Editing a nanobody against a bacterial fibrillin domain protein

The target is a bacterial plastid lipid-associated protein/fibrillin conserved domain-containing protein.

Target sequence: MIDSKKALLLEMITGKNRGLLATPGDKAAILSALTQLEEFNPNPRPLEVPQLLEGNWRLLYTSSDELLGIGRFPLLELGQIYQCIRVADRKVYNIAEVQSLPLLEGLVSVAAEFEPVSEKRVNVKFNRFIIGSQRFIGYQSPNSLISDIEKGKKFIAIDFSLQARDQKGWLDITYLDEDLRIGRGNVGSVFVLTKVI

Starting nanobody, numbered sequentially rather than by an antibody scheme: QVQLQESGGGLVQAGGSLRLSCAASGSTSNIVMTGWYRQAPGKEREFVAAIFQNGRTLYADSVKGRFTISRDNAKNTVYLQMNSLKPEDTAVYYCAVGAVDPFILSYWGQGTQVTVSS

Backbone model:
């Protein structure tokens, strides 16, 4: 039952470029499929299973046109988008890889702390913003970037602290298993992510 | 949840000046960057200038020394002062912001026309 619903969801989002190529009908069908999968959530208290939540998550699909709108900037194509969770430290790292012609690779990253406020909801306080070239940042992988951030590395980039009082968000974790996570944010945006490395 | 209203476009003689405004409303506390982009007919949209939350600015080479980007935080408004305008500056100018929630989200304005006559 869960396996067939997961397979259907993943098939529906395949080829849609995280949602960039999804028609309104595609988006409605995907929302219906993920809603059905959420009813069979094996971990309805995701914050009580930190071993499943921990790790690097790659975005497979979002309904957020604003997140996907990064690709509307001139000469930029949106690469992989990661949300990396470090549960013991209560930290999350959002990482977007960006590709530009003729071979310039960029990176946008936001570091944050999170605080559980219910069995499935976290509040998020953003505390650092980084944008620059992958080469000058020394970006090799999400893990290497996170390690550099935690060691206090100063990047050759636009790199500054965010004021925590003014930089808040929240997210509900509405599905979690060994390799798939669904989240819902304010205004009804949905996010489907897979665990990597 | 960020709405952008551009203003200040119009027709101007070569050598003249205009100031564009981009007023942001809605969930503006998470804005980390604001930029101006332009698109002339038959051309690709190109970067003009950006200002980041920490005050750092970037400019395209074609506008350095002529254009100045600035911000009034009290009004949630970013300005583009355009001096020494040339006919090749003729374009639709778009305001765009990057905001965090929880990913980096982008919002775009509808554009304002700038026409520089010779």
């Amino acid at each position: 039952m869960i396996d067939s619903k997961k397979a259907l969801l993943l098939e529906m989002i395949t080829g849609k470029n995280r949602g960039l190529l999804a028609t309104p009908g595609d988006k409605a069908a995907i929302l219906s499929a993920l809603t059905q999968l959420e009813e069979f959530n094996p971990n309805p208290r995701p914050l009580e299973v930190p071993q499943l939540l921990e790790g690097n998550w790659r975005l497979l699909y979002t309904s957020s046109d604003e997140l996907l709108g990064i690709g509307r900037f001139p000469l930029l194509e949106l690469g992989q988008i990661y949300q990396c969770i470090r549960v013991a430290d209560r930290k999350v790292y959002n990482i977007a890889e960006v590709q530009s012609l003729p071979l310039l690779e960029g990176l946008v990253s936001v570091a944050a702390e999170f605080e559980p406020v219910s069995e499935k909801r976290v509040n998020v306080k953003f505390n650092r913003f980084i944008i620059g070239s992958q080469r000058f940042i020394g970006y090799q992988s999400p893990n290497s970037l996170i390690s550099d951030i935690e060691k206090g590395k100063k990047f050759i980039a636009i790199d500054f602290s965010l004021q925590a009082r003014d930089q808040k968000g929240w997210l509900d974790i509405t599905y979690l298993d060994e390799d798939l996570r669904i989240g819902r944010g304010n205004v009804g945006s949905v996010f489907v992510l897979t665990k990597v490395i | 949840q960020v709405q952008l209203q551009e203003s200040g476009g119009g027709l101007v003689q070569a050598g003249g000046s205009l100031r564009l405004s981009c007023a942001a409303s809605g969930s503006t506390s998470n804005i980390v960057m604001t930029g101006w982009y332009r698109q002339a007919p038959g051309k690709e949209r190109e970067f003009v200038a950006a200002i980041f939350q920490n005050g750092r600015t970037l400019y395209a080479d074609s506008v350095k020394g002529r254009f100045t980007i600035s911000r009034d935080n009290a009004k949630n408004t970013v300005y583009l002062q355009m001096n020494s305008l040339k006919p090749e500056d003729t374009a639709v100018y778009y305001c765009a912001v990057g905001a965090v929630d929880p990913f980096i989200l982008s919002y775009w304005g509808q554009g304002t026309q700038v026409t520089v006559s010779s």

Every structure and binding outcome here comes from computation rather than experiment.

The first variant carries V32P in CDR1. Basically, this edit pushes predicted binding sharply downward. The binder's Val32 rests against the target's Phe129 and Leu162, and with proline there the nanobody has no reliable placement. Proline restricts the backbone and removes an amide hydrogen, so it may distort the loop. The starting design remains the parent sequence.

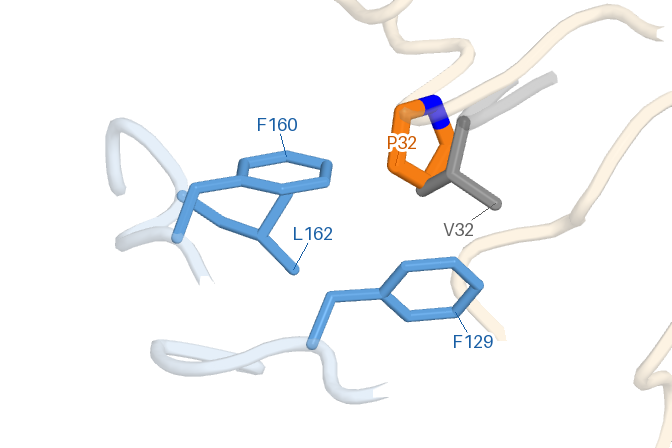
V32P is shown with the old side chain in gray, the new one in orange, and target residues Phe129, Phe160 and Leu162 in blue. Throughout, dashed lines are the polar contacts of just the one model drawn; the description keeps to bonds found in a majority of the models.

For the variant combining V32P, A96L, F103I and L105F, we'd expect binding to be much weaker than the parent sequence's. Before these edits, CDR3's Ala96 grazes target Phe73, its Leu105 lies against target Glu66 and Leu67, and its Phe103 sits among target Leu67, Ile81, Gln83, Asn94 and Phe191. Afterward, no convincing complex emerges. V32P does that much alone, so we can't judge the CDR3 edits.

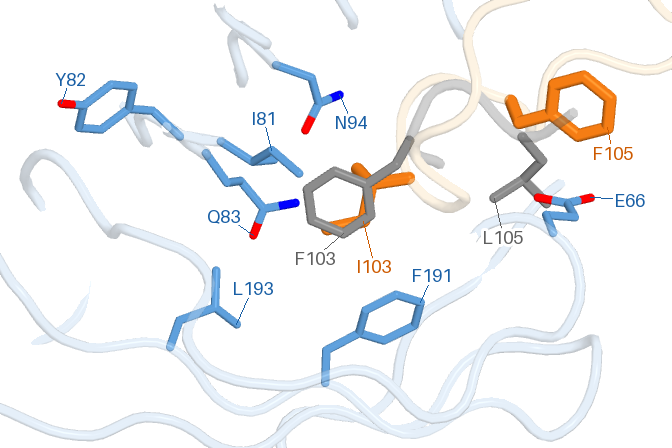
F103I and L105F are shown with target residues including Glu66, Ile81, Gln83 and Phe191.

Predicted binding after A96N and I104V, both in CDR3, is improved. The binder's Asn96 reaches target Phe73 more fully than alanine did. Its smaller Val104 keeps target Val108 and Phe129 and exchanges Val110 for Ile70, staying in hydrophobic company. Binder Ser106 loses a hydrogen bond to the backbone of target Glu66, which the new packing may outweigh. Neither edit can be credited alone, and both enter the parent sequence.

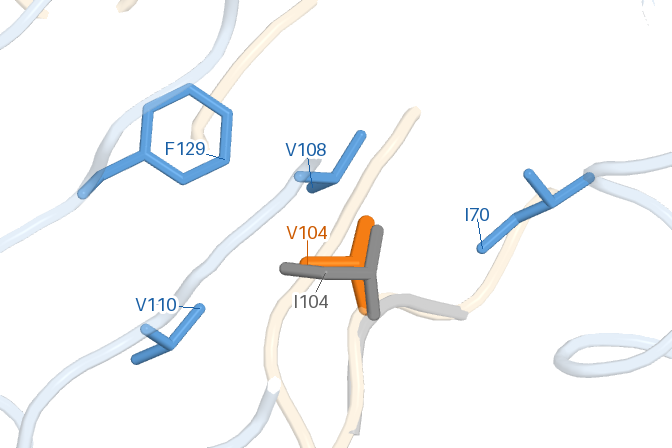
I104V is shown among target Ile70, Val108, Val110 and Phe129.

Grafting F103L and Y107N onto the parent sequence greatly loosens its modelled grip on the target. Both edits take rings out of CDR3: Phe103 from the target pocket around Leu67, Ile81 and Phe191, and Tyr107 from beside target Glu66. The variant finds no dependable binding position. The smaller side chains plausibly leave space unfilled, though their effects can't be separated.

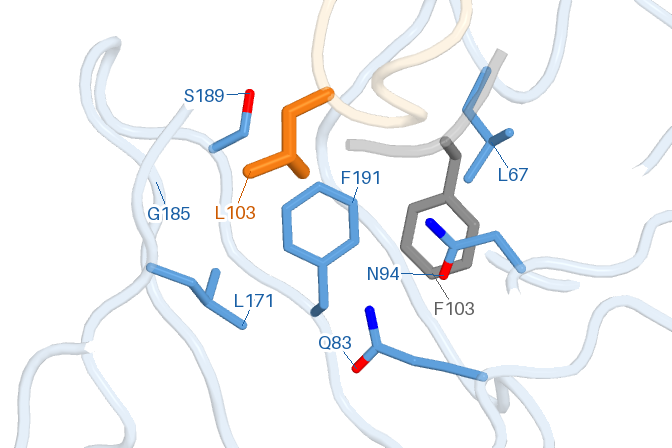
F103L is overlaid on the parent sequence's pose, near target Leu67, Gln83, Asn94 and Phe191.

Basically, N96V with D101V pushes predicted binding downward. In CDR3, Val96 gives up the contact that asparagine made with target Phe73, while Val101, like the aspartate before it, only skims target Phe126 and Asn186. Binder Pro102 also comes away from target Phe126, and binder Val104 from target Ile70. The loop seems less well seated, and a new contact between framework Glu44 and target Leu75 apparently doesn't compensate.

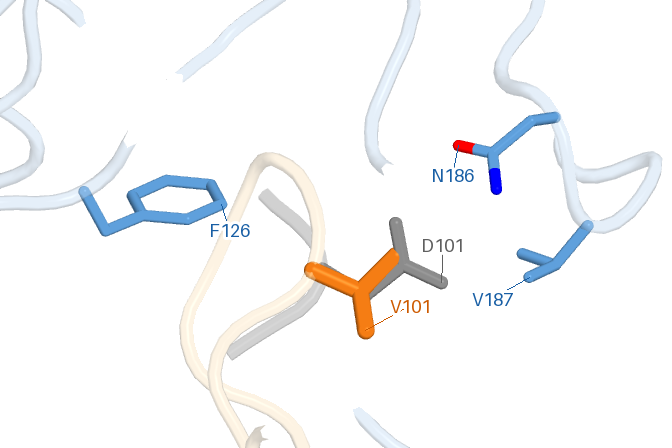
D101V is shown beside target Phe126, Asn186 and Val187.

For the V100P variant, we'd expect binding to be far weaker than the parent sequence's. Val100 in CDR3 leans on the target's Val110 and Phe126, and the proline version yields no trustworthy pose. Both side chains are nonpolar, so my guess is that the loop, in this particular sequence, accommodates the backbone constraint poorly.

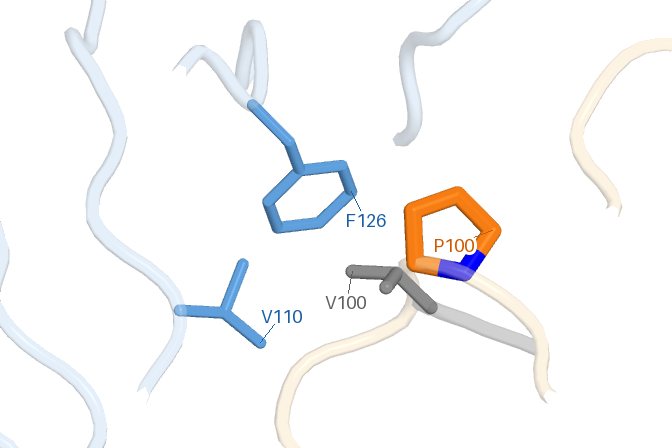
V100P is shown with target Val110 and Phe126.

After F52I and S106R, computed binding is greatly reduced. CDR2's Phe52 normally spreads its ring across target Phe129, Ile131, Ile158 and Phe160. CDR3's Ser106 lies close to target Gly69 and Ile70 and shares a main-chain hydrogen bond with target Glu66. The variant can't be placed with confidence. Isoleucine may cover the hydrophobic patch poorly, arginine may be too bulky for its site, or both.

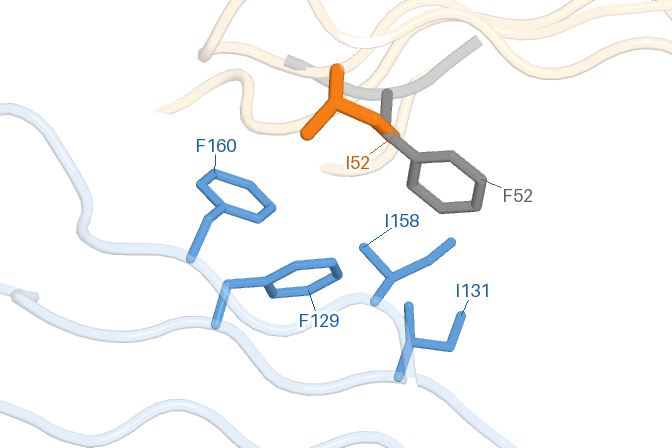
F52I is shown against target Phe129, Ile131, Ile158 and Phe160.

Grafting S29N and S106T onto the parent sequence leaves its predicted grip about unchanged. In CDR1, Asn29 makes a backbone hydrogen bond to target Gln167, which serine only brushed. Binder Thr106 keeps the main-chain bond to target Glu66 and adds another to that residue's backbone. However, it no longer packs against target Gly69, and binder Val104 loses target Ile70. The gains and losses may cancel, and neither edit is kept.

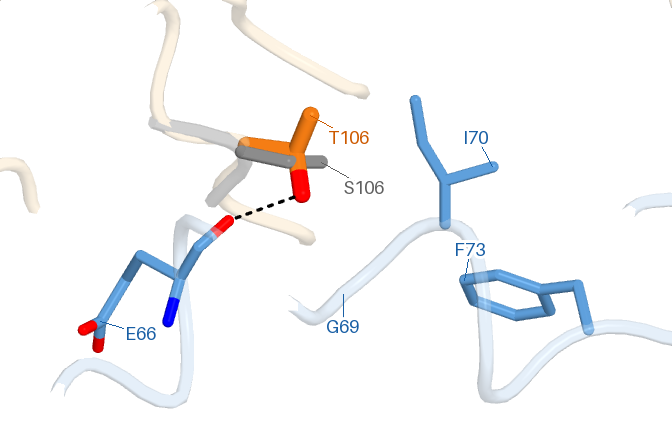
S106T is shown with target Glu66, Gly69, Ile70 and Phe73.

Basically, M33S together with V100P drives expected binding steeply downward. CDR1's Met33 had been resting on target Ile131, and CDR3's Val100 on target Val110 and Phe126; now there is no credible pose to inspect. V100P alone has the same effect on this parent sequence, so we learn only that the serine doesn't rescue it.

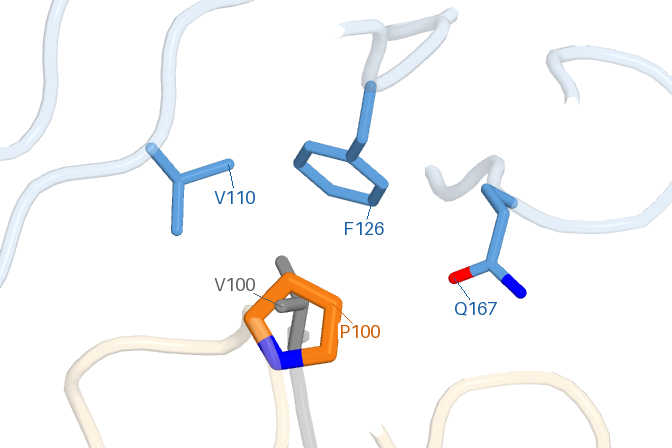
V100P is overlaid on the parent sequence's pose, with target Val110, Phe126 and Gln167.

For the R56N variant, we'd expect binding on par with the parent sequence's. The long Arg56 side chain in CDR2 lies against target Ile158, whereas asparagine hardly reaches it. That suggests neither this contact nor the positive charge contributes much. Arginine stays.

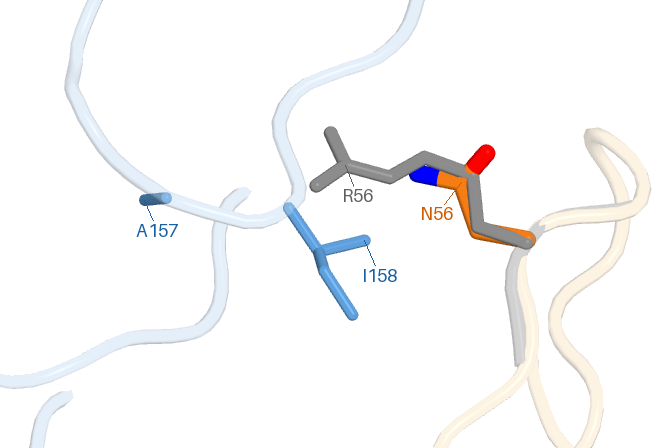
R56N is shown near target Ala157 and Ile158.

Binding to the target after G98L is predicted to improve. Gly98 in CDR3 makes no consistent contact, and leucine only just reaches target Ile131. So light a touch doesn't explain the gain, though replacing a flexible glycine might steady the loop. Leu98 joins the parent sequence.

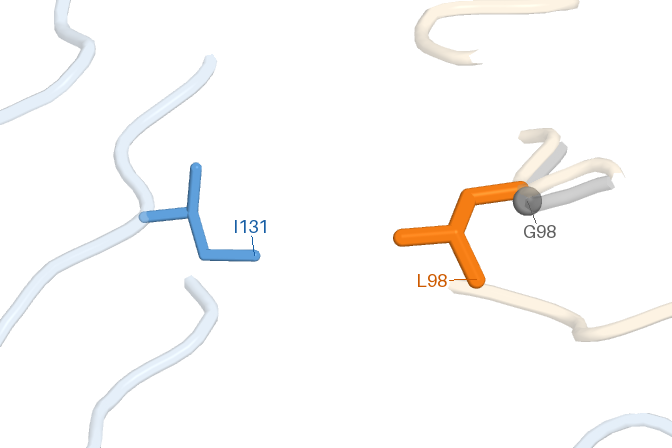
G98L is shown beside target Ile131.

Grafting R56N, N96A, D101N and V104I onto the parent sequence leaves its modelled grip much the same. Binder Ile104 adds target Ser109 and Val110, and binder Ala96 holds target Phe73, which the nanobody's Met33 and Leu98 now also meet. Its Asn56 and Asn101 make only glancing contacts. Meanwhile binder Pro102 loses target Phe126, and binder Phe103 loses target Asn94. The starting residues at 96 and 104 thus seem acceptable in this setting, but none of these edits is carried forward.

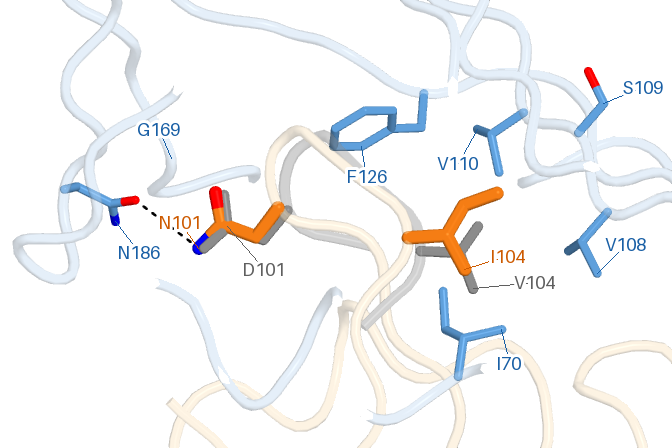
V104I and D101N are shown with target residues including Ile70, Val108, Val110, Phe126 and Asn186.

Basically, combining Q53L, T57L, V100P and S106A pushes predicted binding upward. In CDR2, Leu53 offers target Phe160 a more hydrophobic partner than glutamine, while position 57 still has no lasting contact. In CDR3, Ala106 keeps both the main-chain bond to target Glu66 and the packing against target Ile70, neither of which needs a hydroxyl. Binder Pro100 retains target Val110 and Phe126, its neighbor Pro102 gains target Val124, and binder Phe103 loses target Asn94.

So the proline that was so disruptive earlier is accommodated here. Leu98 or the accompanying edits may let the loop accept it, but nothing isolates the cause or shows that proline itself helps. All four edits enter the parent sequence.

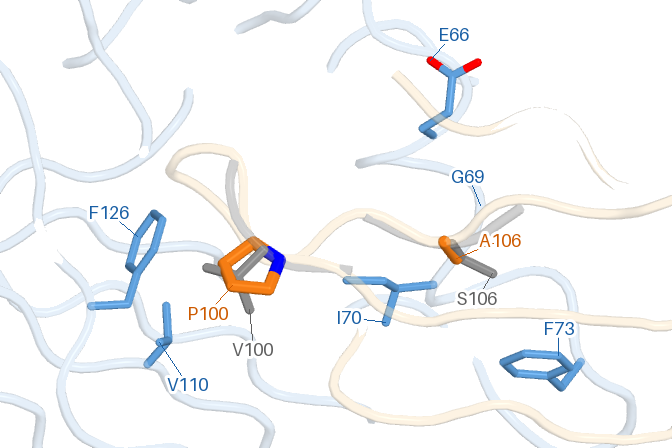
S106A and V100P are shown with target residues including Glu66, Ile70, Val110 and Phe126.

For the variant with F52I, L53V, L58D and L98F, we'd expect much weaker binding than the parent sequence's. Binder Ile52 keeps only Phe160 of the target patch that the ring covered, and binder Val53 and Asn54 slip off that same phenylalanine. Binder Asp58 brings a charge toward target Ile158 and scarcely contacts it. In CDR3, Phe98 gains packing against target Val108, Phe129 and Ile131, but the loop's Pro102 loses target Val124 and Phe126. Poorer hydrophobic coverage by CDR2 is a likely contributor, and the edits are dropped.

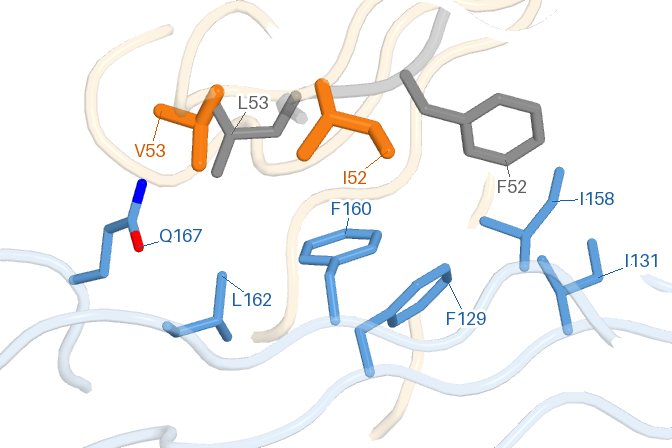
F52I and L53V are shown with target residues including Phe129, Ile131, Ile158 and Phe160.

After F103K, predicted binding is severely reduced. The binder's Phe103 sits among target Leu67, Ile81, Gln83 and Phe191, and with lysine the complex has no well-defined arrangement. This edit comes alone, so the position clearly matters in the model. Lysine probably both fills the largely nonpolar pocket badly and pays a price for burying its charge.

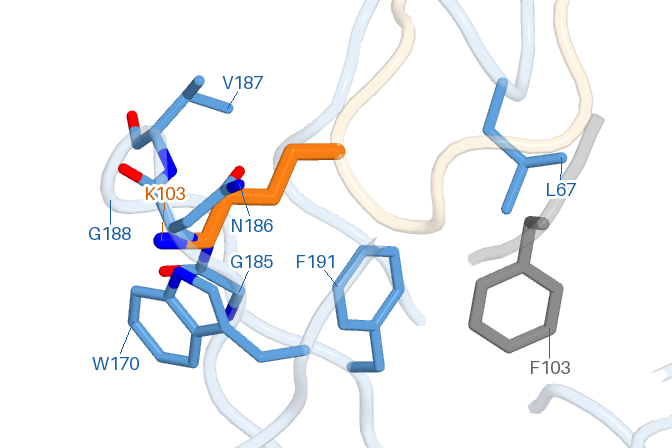
F103K is overlaid on the parent sequence's pose, near target Leu67, Trp170, Asn186 and Phe191.

The best design overall carries Q53L, T57L, A96N, G98L, V100P, I104V and S106A. It is predicted to bind far better than the starting nanobody, and its interface is modelled with confidence.

Final sequence: QVQLQESGGGLVQAGGSLRLSCAASGSTSNIVMTGWYRQAPGKEREFVAAIFLNGRLLYADSVKGRFTISRDNAKNTVYLQMNSLKPEDTAVYYCNVLAPDPFVLAYWGQGTQVTVSS

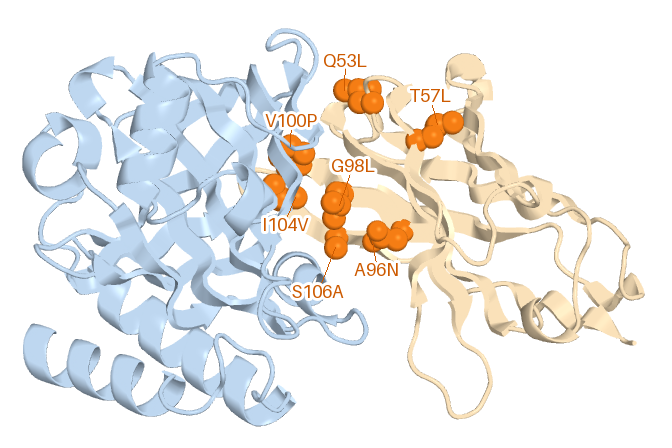
The whole final complex is shown with the target in pale blue, the binder in pale orange, and side chains that differ from the start as orange spheres.

Against this target, the predictions favor a mostly hydrophobic interface carried by CDR3 and CDR2. They favor phenylalanine at binder position 103, in the target's Leu67, Ile81 and Phe191 pocket, and probably also at 52, over the target's Phe129, Ile131, Ile158 and Phe160, although 52 is never edited alone. Leucines at binder positions 53 and 58 suit the edges of that patch, and leucine beats glycine at 98. Either valine or isoleucine serves at 104, facing target Val108. Position 106 accepts small side chains that preserve its main-chain bond to target Glu66, while 56 takes asparagine about as readily as arginine.

The predictions argue against proline at binder position 32 and lysine at 103. With less certainty, because the edits come in groups, they also disfavor aliphatic replacements at 52 or 103, aspartate at 58 and arginine at 106. Proline at 100 is best avoided except alongside the other edits of the final design, the only setting in which the model supports it.